Our target is a bacterial transporter, or possibly a single domain of one, with this sequence: MHAAGPKNPLHGITLQMIVTQLVEHYGWEMLGRMIPINCFNWQPSIKSSLVFLRRTPWARDKVEALYLDSLPDMKAGEQGKEQDSGEDALKES

The site is a patch of short helices and the loops between them. Facing it is a 92-residue minibinder, which starts out as: PSVKDLNPSQKIVFYEMVDGLDEVLKSLSDEKESREVAKRIFNALMSAGKGAPKVLEAFINYVGKDDFIVIMGLLSNEEVREVQKVLDKINQ

The two are predicted to dock like this:
């Protein structure tokens, strides 16, 4: 009896919210390395990213998948232990 | 800054890029195909040599910023850096 249509885990979540939270968590540089689309590397902004993602389903799918995979870390990362090592990893001279 | 300001060889490049954009827009559901066509647009732009800034400005004015953003999103990091050098020469 699982046929009632499962709730979409992204229900109520706009693409703008997804990109905003991913950028806040990873930053533009890391995001562009994880998903190699240059809307994250070239003059990145939420607005320009949405222009690209709304028109490229394969890219949107990758971004949505990363968001779902990142949810536990984005909430757990508030305490900062794993984030500390990541934030210090590439100290520029 | 329009196609009428381009010399004949620059017009050829401009129309190749416009035709390429039409093909990109038709192929956006296929990552490999859309990236391949975007690379051909990039190669066409680079073939304009010193005329590349003028051709690129005319192209962006004609197709619009949103479609240009789509092309840039499909290019490699190195290709984007080269296009940025051309953009810098437009005096923007």
């Amino acid at each position: 009896m699982h046929a009632a249509g499962p709730k979409n885990p992204l229900h109520g979540i706009t693409l703008q919210m997804i990109v905003t939270q991913l950028v806040e968590h990873y930053g533009w540089e890391m995001l562009g390395r994880m998903i190699p689309i240059n809307c994250f590397n070239w003059q990145p902004s939420i607005k320009s990213s949405l222009v690209f993602l709304r028109r490229t389903p394969w890219a949107r799918d990758k971004v949505e998948a990363l968001y779902l995979d990142s949810l536990p870390d984005m909430k757990a990362g508030e305490q900062g232990k794993e984030q500390d090592s990541g934030e210090d990893a590439l100290k520029e001279s | 800054p329009s196609v009428k300001d381009l010399n004949p060889s620059q017009k050829i490049v401009f129309y190749e890029m416009v035709d390429g954009l039409d093909e990109v827009l038709k192929s956006l559901s296929d990552e490999k195909e859309s990236r391949e066509v975007a690379k051909r647009i990039f190669n066409a732009l680079m073939s304009a040599g010193k005329g590349a800034p003028k051709v690129l400005e005319a192209f962006i004015n004609y197709v619009g910023k949103d479609d240009f953003i789509v092309i840039m999103g499909l290019l490699s990091n190195e290709e984007v850096r080269e296009v940025q050098k051309v953009l810098d020469k437009i005096n923007q």

All the structures and binding effects here are inferred by computation, and none has been observed in an experiment.

The target presents the aromatic side chains of Trp42, Phe52 and Trp58, the positive charges of Arg55 and Lys62, and smaller residues such as Pro36, Asn38, Ser48 and Val51. The binder meets them with its first, second, fourth and fifth helices. Each trial makes one or more swaps in the best binder so far, which we'll call the template, and is judged against it.

We begin by changing glutamate 31 to lysine, in the binder's second helix. Predicted affinity is much lower. Glu31 rests against the target's Trp58 and forms a salt bridge with its Lys62. Lysine keeps the tryptophan contact but puts a positive charge beside Lys62, so the likely cost is an attraction turned into a repulsion.

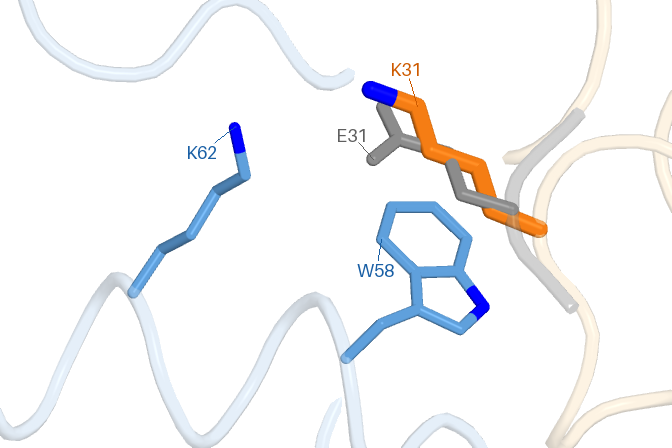
Glutamate 31 to lysine, with the old side chain in gray, the new one in orange, and the target's Trp58 and Lys62 in blue. Throughout, dashed lines are the polar contacts of just the one model drawn; the discussion ignores those that don't recur across predictions.

One turn along that helix, we swap arginine 35 to lysine, and predicted affinity is about the same. Arg35 donates a hydrogen bond to the backbone of the target's Pro36, whereas lysine leans on the target's Trp58. The charge is preserved, and one contact may compensate for the other. The template keeps its arginine.

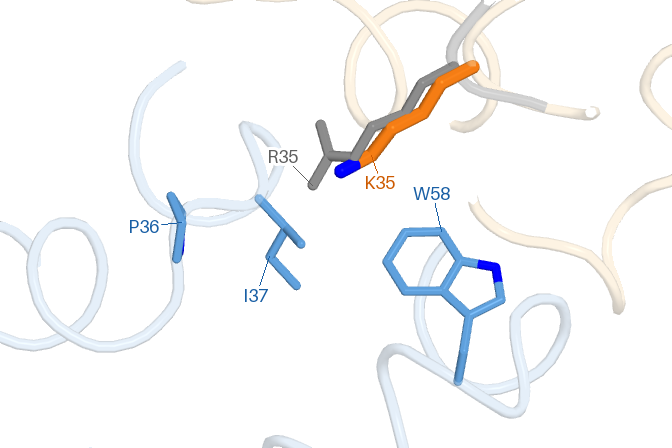
Arginine 35 to lysine, beside the target's Pro36, Ile37 and Trp58.

Next comes leucine 25 to aspartate, in the first helix, which is predicted to improve binding. Leucine only grazes the target's Arg55, while aspartate forms a salt bridge with it. The binder's Leu28 loses its contact with the target's Thr56, but the new charge pair appears to outweigh that. Asp25 enters the template.

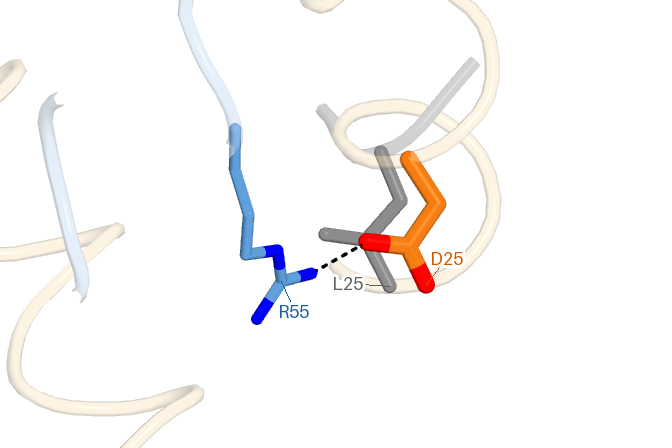
Leucine 25 to aspartate, with the target's Arg55.

In the fourth helix, we try isoleucine 69 to tyrosine. This is predicted to impair binding severely. Ile69 sits against the target's Ser48 and Val51; tyrosine keeps Ser48 but leaves Val51 for Trp42. A long aromatic side chain probably fits this spot less well than a compact, branched one. A hydrogen bond also appears between the binder's Ser34 and the target's Trp58, without rescuing the design.

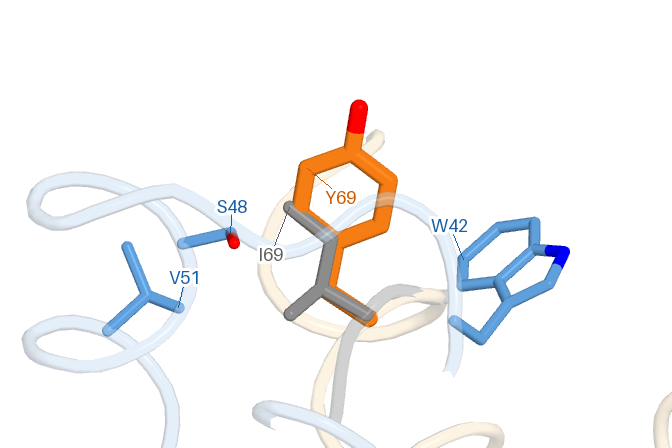
Isoleucine 69 to tyrosine, among the target's Trp42, Ser48 and Val51.

Now we take two swaps together, leucine 28 to proline and arginine 35 to leucine, and predicted affinity is lower. Leu28, in the first helix, lies against the target's Arg55 and hydrogen-bonds through its backbone to Trp58. Proline, which constrains the backbone and often disturbs helices, only brushes that stretch of the target. Meanwhile, Leu35 gives up the bond to the target's Pro36 and settles against Trp58. Either swap could be responsible.

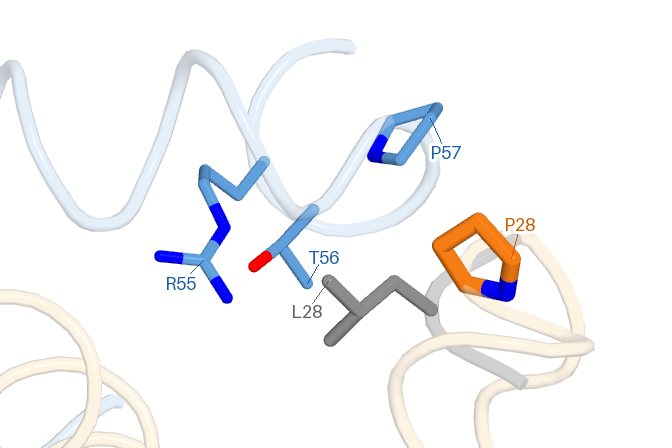
Leucine 28 to proline, near the target's Arg55, Thr56 and Pro57.

Changing aspartate 25 to phenylalanine is predicted to impair binding. The salt bridge to the target's Arg55 gives way to a glancing contact, much like the one leucine makes. With both hydrophobic residues falling behind aspartate, charge seems to count for more than bulk here, and Asp25 stays.

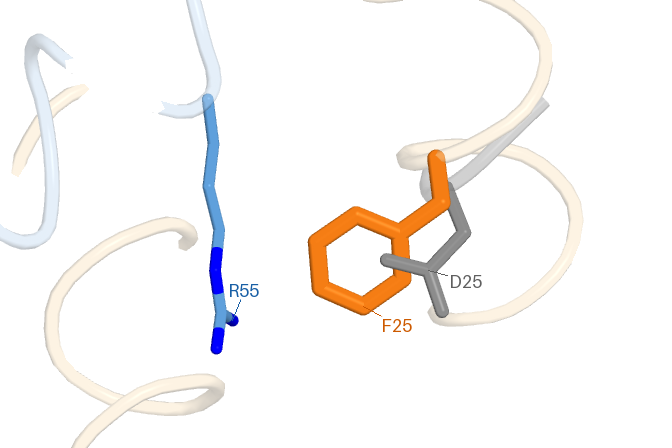
Aspartate 25 to phenylalanine, with the target's Arg55.

The next trial pairs aspartate 30 to tyrosine with glutamine 84 to methionine. Predicted affinity is far lower. Position 30, in a binder loop, hardly reaches the target's Trp58 with either side chain. Gln84, in the fifth helix, hydrogen-bonds to the target's Trp42, and methionine offers only nonpolar contact instead. That lost bond is a plausible cause, though the pair doesn't isolate it. The binder's Ser34 again gains its bond to Trp58.

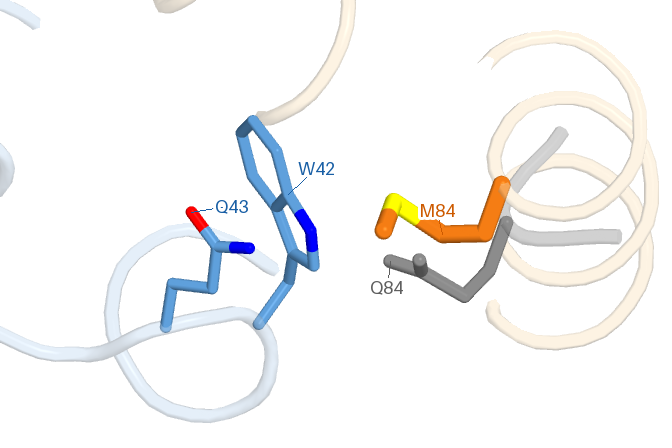
Glutamine 84 to methionine, beside the target's Trp42 and Gln43.

We return to arginine 35 to lysine, now with Asp25 in the template. Predicted binding is again essentially unchanged. As before, a hydrogen bond to the backbone of the target's Pro36 is traded for contact with its Trp58, and the swap is not kept.

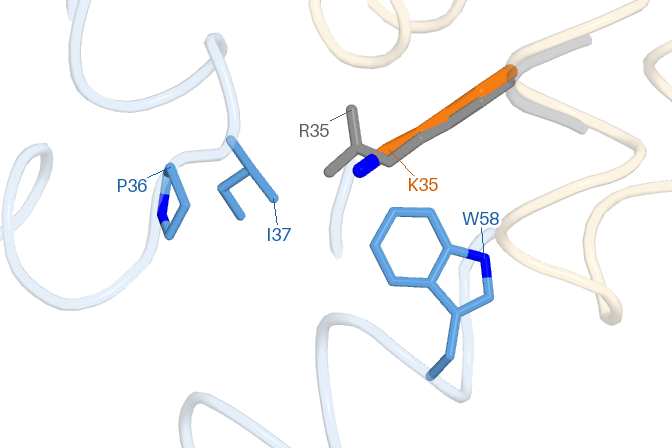
Arginine 35 to lysine, with the target's Pro36, Ile37 and Trp58.

What about glutamate 31 to tyrosine? It is predicted to impair binding greatly. The model cannot place this variant on the target with confidence, so we have no new contacts to interpret. A neutral ring cannot reproduce glutamate's salt bridge to the target's Lys62, which may be part of the problem.

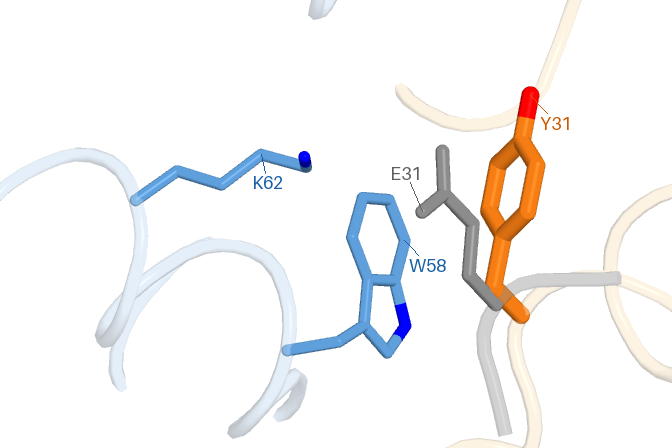
Glutamate 31 to tyrosine, with the target's Trp58 and Lys62.

In the fifth helix, swapping asparagine 77 to threonine leaves predicted affinity about where it is. Asn77 hydrogen-bonds to the target's Asn38, which the shorter threonine scarcely reaches. This particular bond therefore seems dispensable, although the template retains asparagine.

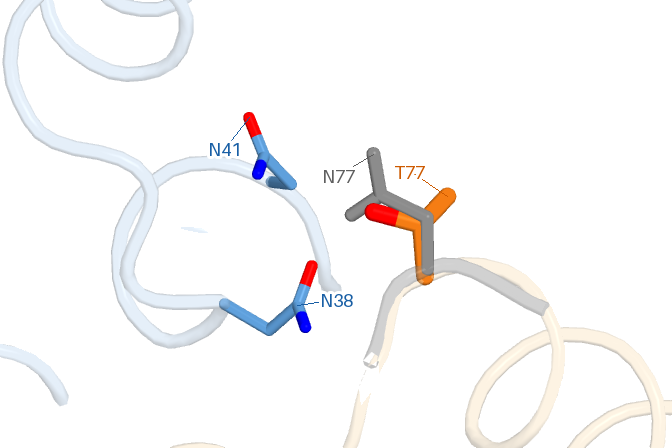
Asparagine 77 to threonine, near the target's Asn38 and Asn41.

Then we have isoleucine 41 to tryptophan, in the second helix, and predicted affinity is higher. Neither side chain makes lasting contact with the target. Elsewhere, the binder's Ser34 gains its hydrogen bond to the target's Trp58, so an indirect effect is possible. But we have also seen that bond in poorer variants, and the contacts don't settle the cause. Trp41 joins the template.

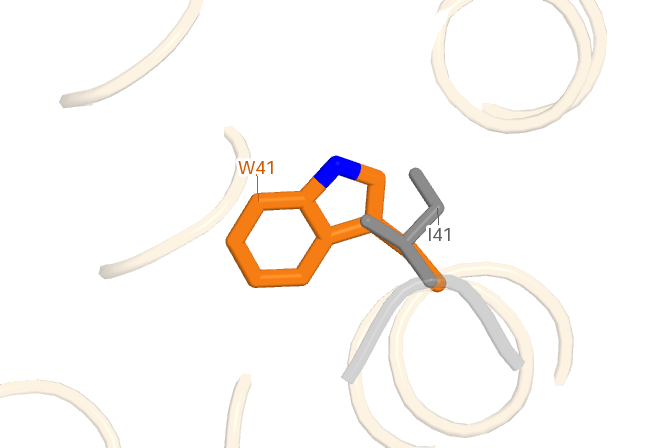
Isoleucine 41 to tryptophan, with no target residue near enough to be drawn.

Nearby in the same helix, we change lysine 39 to serine, with no appreciable effect on predicted binding. Neither residue engages the target steadily, which fits a position that can spare both its charge and its length. The template stays as it is.

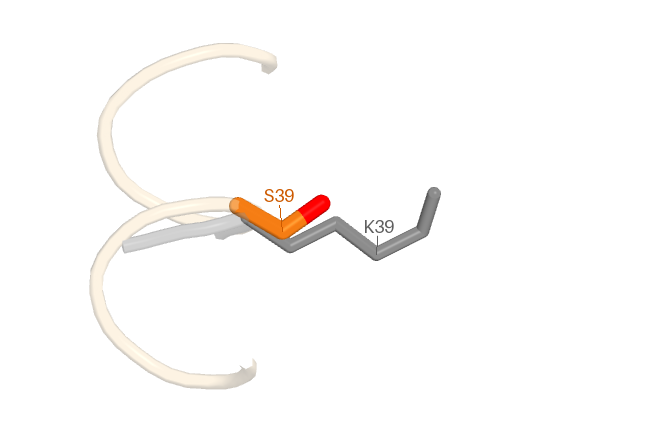
Lysine 39 to serine, with no target residue in range.

We revisit isoleucine 69 to tyrosine, this time in a binder carrying Trp41. Predicted affinity is once more much lower. Tyrosine again touches the target's Trp42 and Ser48 at the expense of Val51. Seeing this in two templates strengthens the inference that isoleucine's shape suits the spot.

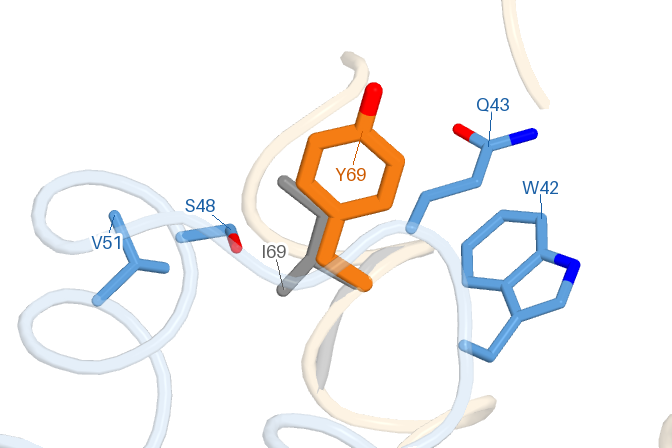
Isoleucine 69 to tyrosine, among the target's Trp42, Gln43, Ser48 and Val51.

Now glycine 20 to leucine, in the first helix, comes with tryptophan 41 to glutamate. Predicted affinity holds roughly level. Neither position has a stable contact with the target before or after, and the bond from the binder's Ser34 to the target's Trp58 disappears. So neither that bond nor Trp41 looks indispensable, though the two swaps could be offsetting each other. The template keeps Gly20 and Trp41.

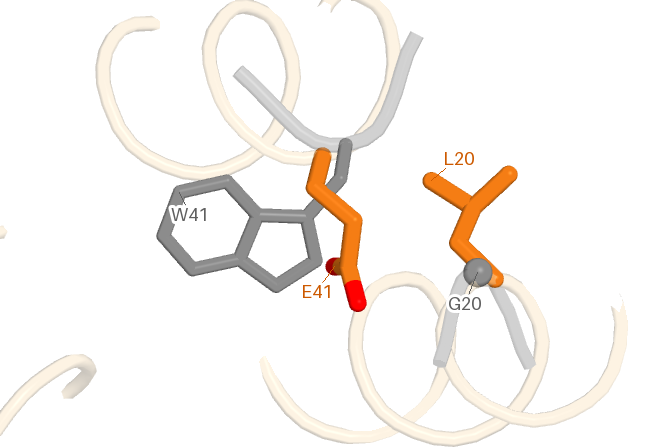
Glycine 20 to leucine and tryptophan 41 to glutamate, with no target residue close enough to show.

Next we swap glutamate 31 to aspartate, which is predicted to impair binding sharply. Aspartate still touches the target's Trp58 and still forms a salt bridge with Lys62, so the contacts alone don't explain the loss. It is one methylene shorter, and perhaps reaches those partners only with poorer geometry. Taken with lysine and tyrosine, it suggests that this position needs both glutamate's charge and its length.

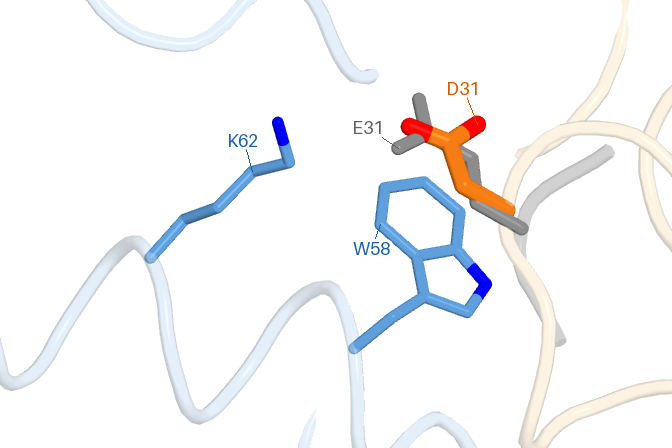
Glutamate 31 to aspartate, beside the target's Trp58 and Lys62.

Another trial combines isoleucine 12 to lysine, in the first helix, with lysine 89 to isoleucine, in the fifth. Together they are predicted to improve binding. Neither position is in steady contact with the target in either form, so the interface offers no explanation, and we can't divide the credit. Both swaps go into the template.

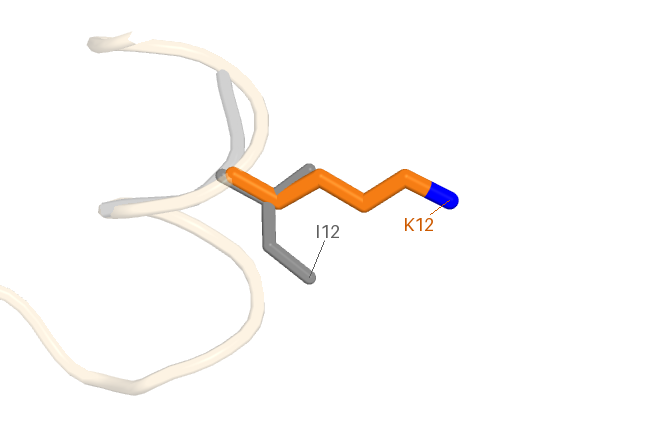
Isoleucine 12 to lysine, with no target residue close enough to appear.

In the loop after the first helix, aspartate 30 to glutamate makes little difference to predicted affinity. Both acids merely skim the target's Trp58, and Asp30 stays. Notice that the difference in length that seems so important at neighboring position 31 hardly registers here.

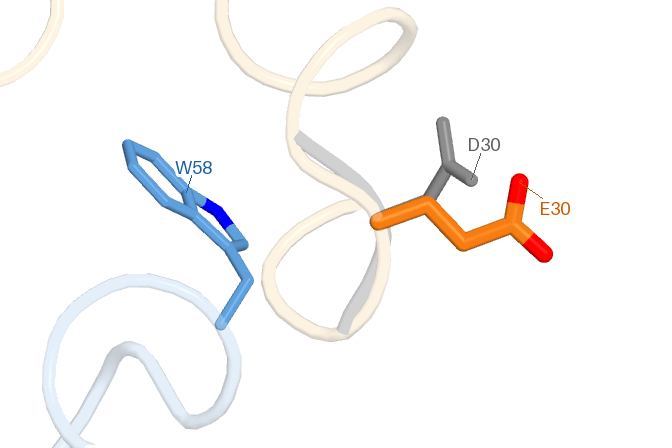
Aspartate 30 to glutamate, near the target's Trp58.

We then try serine 34 to valine together with isoleucine 69 to asparagine. Predicted affinity is far lower, and the model finds no reliable arrangement for the complex. Valine lacks the hydroxyl that serine can offer the target's Trp58, while asparagine puts a polar amide where isoleucine meets the target's Ser48 and Val51. Either change, or both, could account for the result.

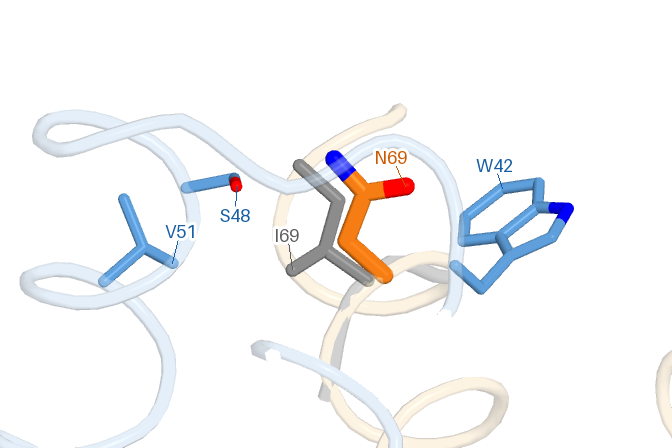
Isoleucine 69 to asparagine, with the target's Trp42, Ser48 and Val51.

Pairing arginine 35 to aspartate with glutamine 84 to leucine is predicted to impair binding heavily. Asp35 loses the bond to the target's Pro36 and finds no steady partner, while Leu84 touches the target's Trp42 without hydrogen-bonding to it. The losses spread: the binder's Leu28 and Leu74 lose their backbone bond and their packing with Trp58, respectively, and its Phe68 comes away from Trp42. The interface seems to loosen broadly, though we can't pin that on one swap.

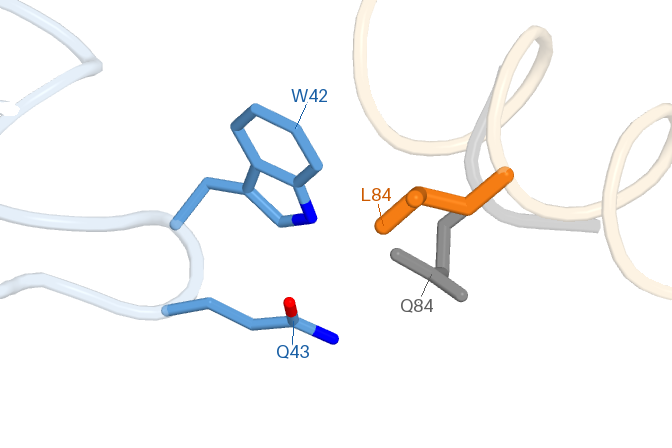
Glutamine 84 to leucine, beside the target's Trp42 and Gln43.

The best design overall carries isoleucine 12 to lysine, leucine 25 to aspartate, isoleucine 41 to tryptophan and lysine 89 to isoleucine. Its predicted affinity is much higher than the starting design's, and its interface is modelled with confidence. Here is its sequence: PSVKDLNPSQKKVFYEMVDGLDEVDKSLSDEKESREVAKRWFNALMSAGKGAPKVLEAFINYVGKDDFIVIMGLLSNEEVREVQKVLDIINQ

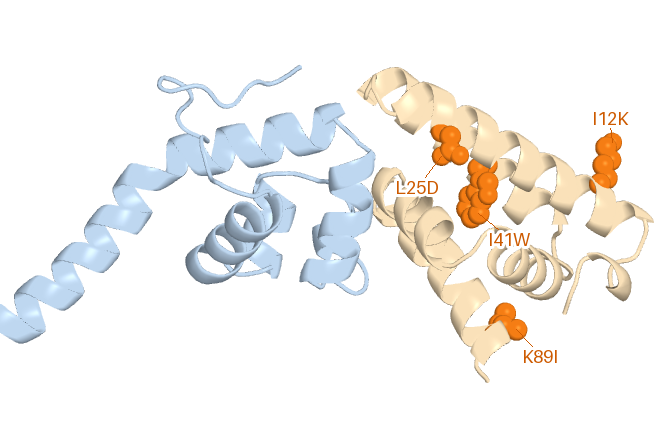
The whole final complex, with the target in pale blue, the binder in pale orange, and side chains that differ from the start as orange spheres.

So what does this target want from a binder? The predictions favor acidic side chains facing its positive charges: aspartate at binder position 25, joining Asp67 against the target's Arg55, and specifically glutamate at 31, against the target's Trp58 and Lys62. They also favor a compact hydrophobic residue, isoleucine, at 69, over the target's Ser48 and Val51. Around it, the binder's Phe68, Val70, Met72, Leu74 and Val80 cover the target's aromatic residues, and its backbone at 73 and 75 hydrogen-bonds to the target's Asn38, though no swap tests those positions.

More tentatively, since the evidence comes from paired swaps, the predictions favor leucine at 28 and a hydrogen-bonding glutamine at 84. At 35, arginine and lysine serve about equally, while positions 30, 39 and 77 tolerate the swaps tried. The binder's Trp41, and its Lys12 and Ile89 as a pair, are favored without any steady contact with the target.

The choices to avoid, on these predictions, are reversing, removing or shortening the acid at 31, putting a hydrophobic residue at 25, and placing tyrosine at 69. Proline at 28, a lost positive charge at 35, valine at 34, asparagine at 69 and a nonpolar residue at 84 also call for caution, since each appears only in pairs with lower predicted affinity.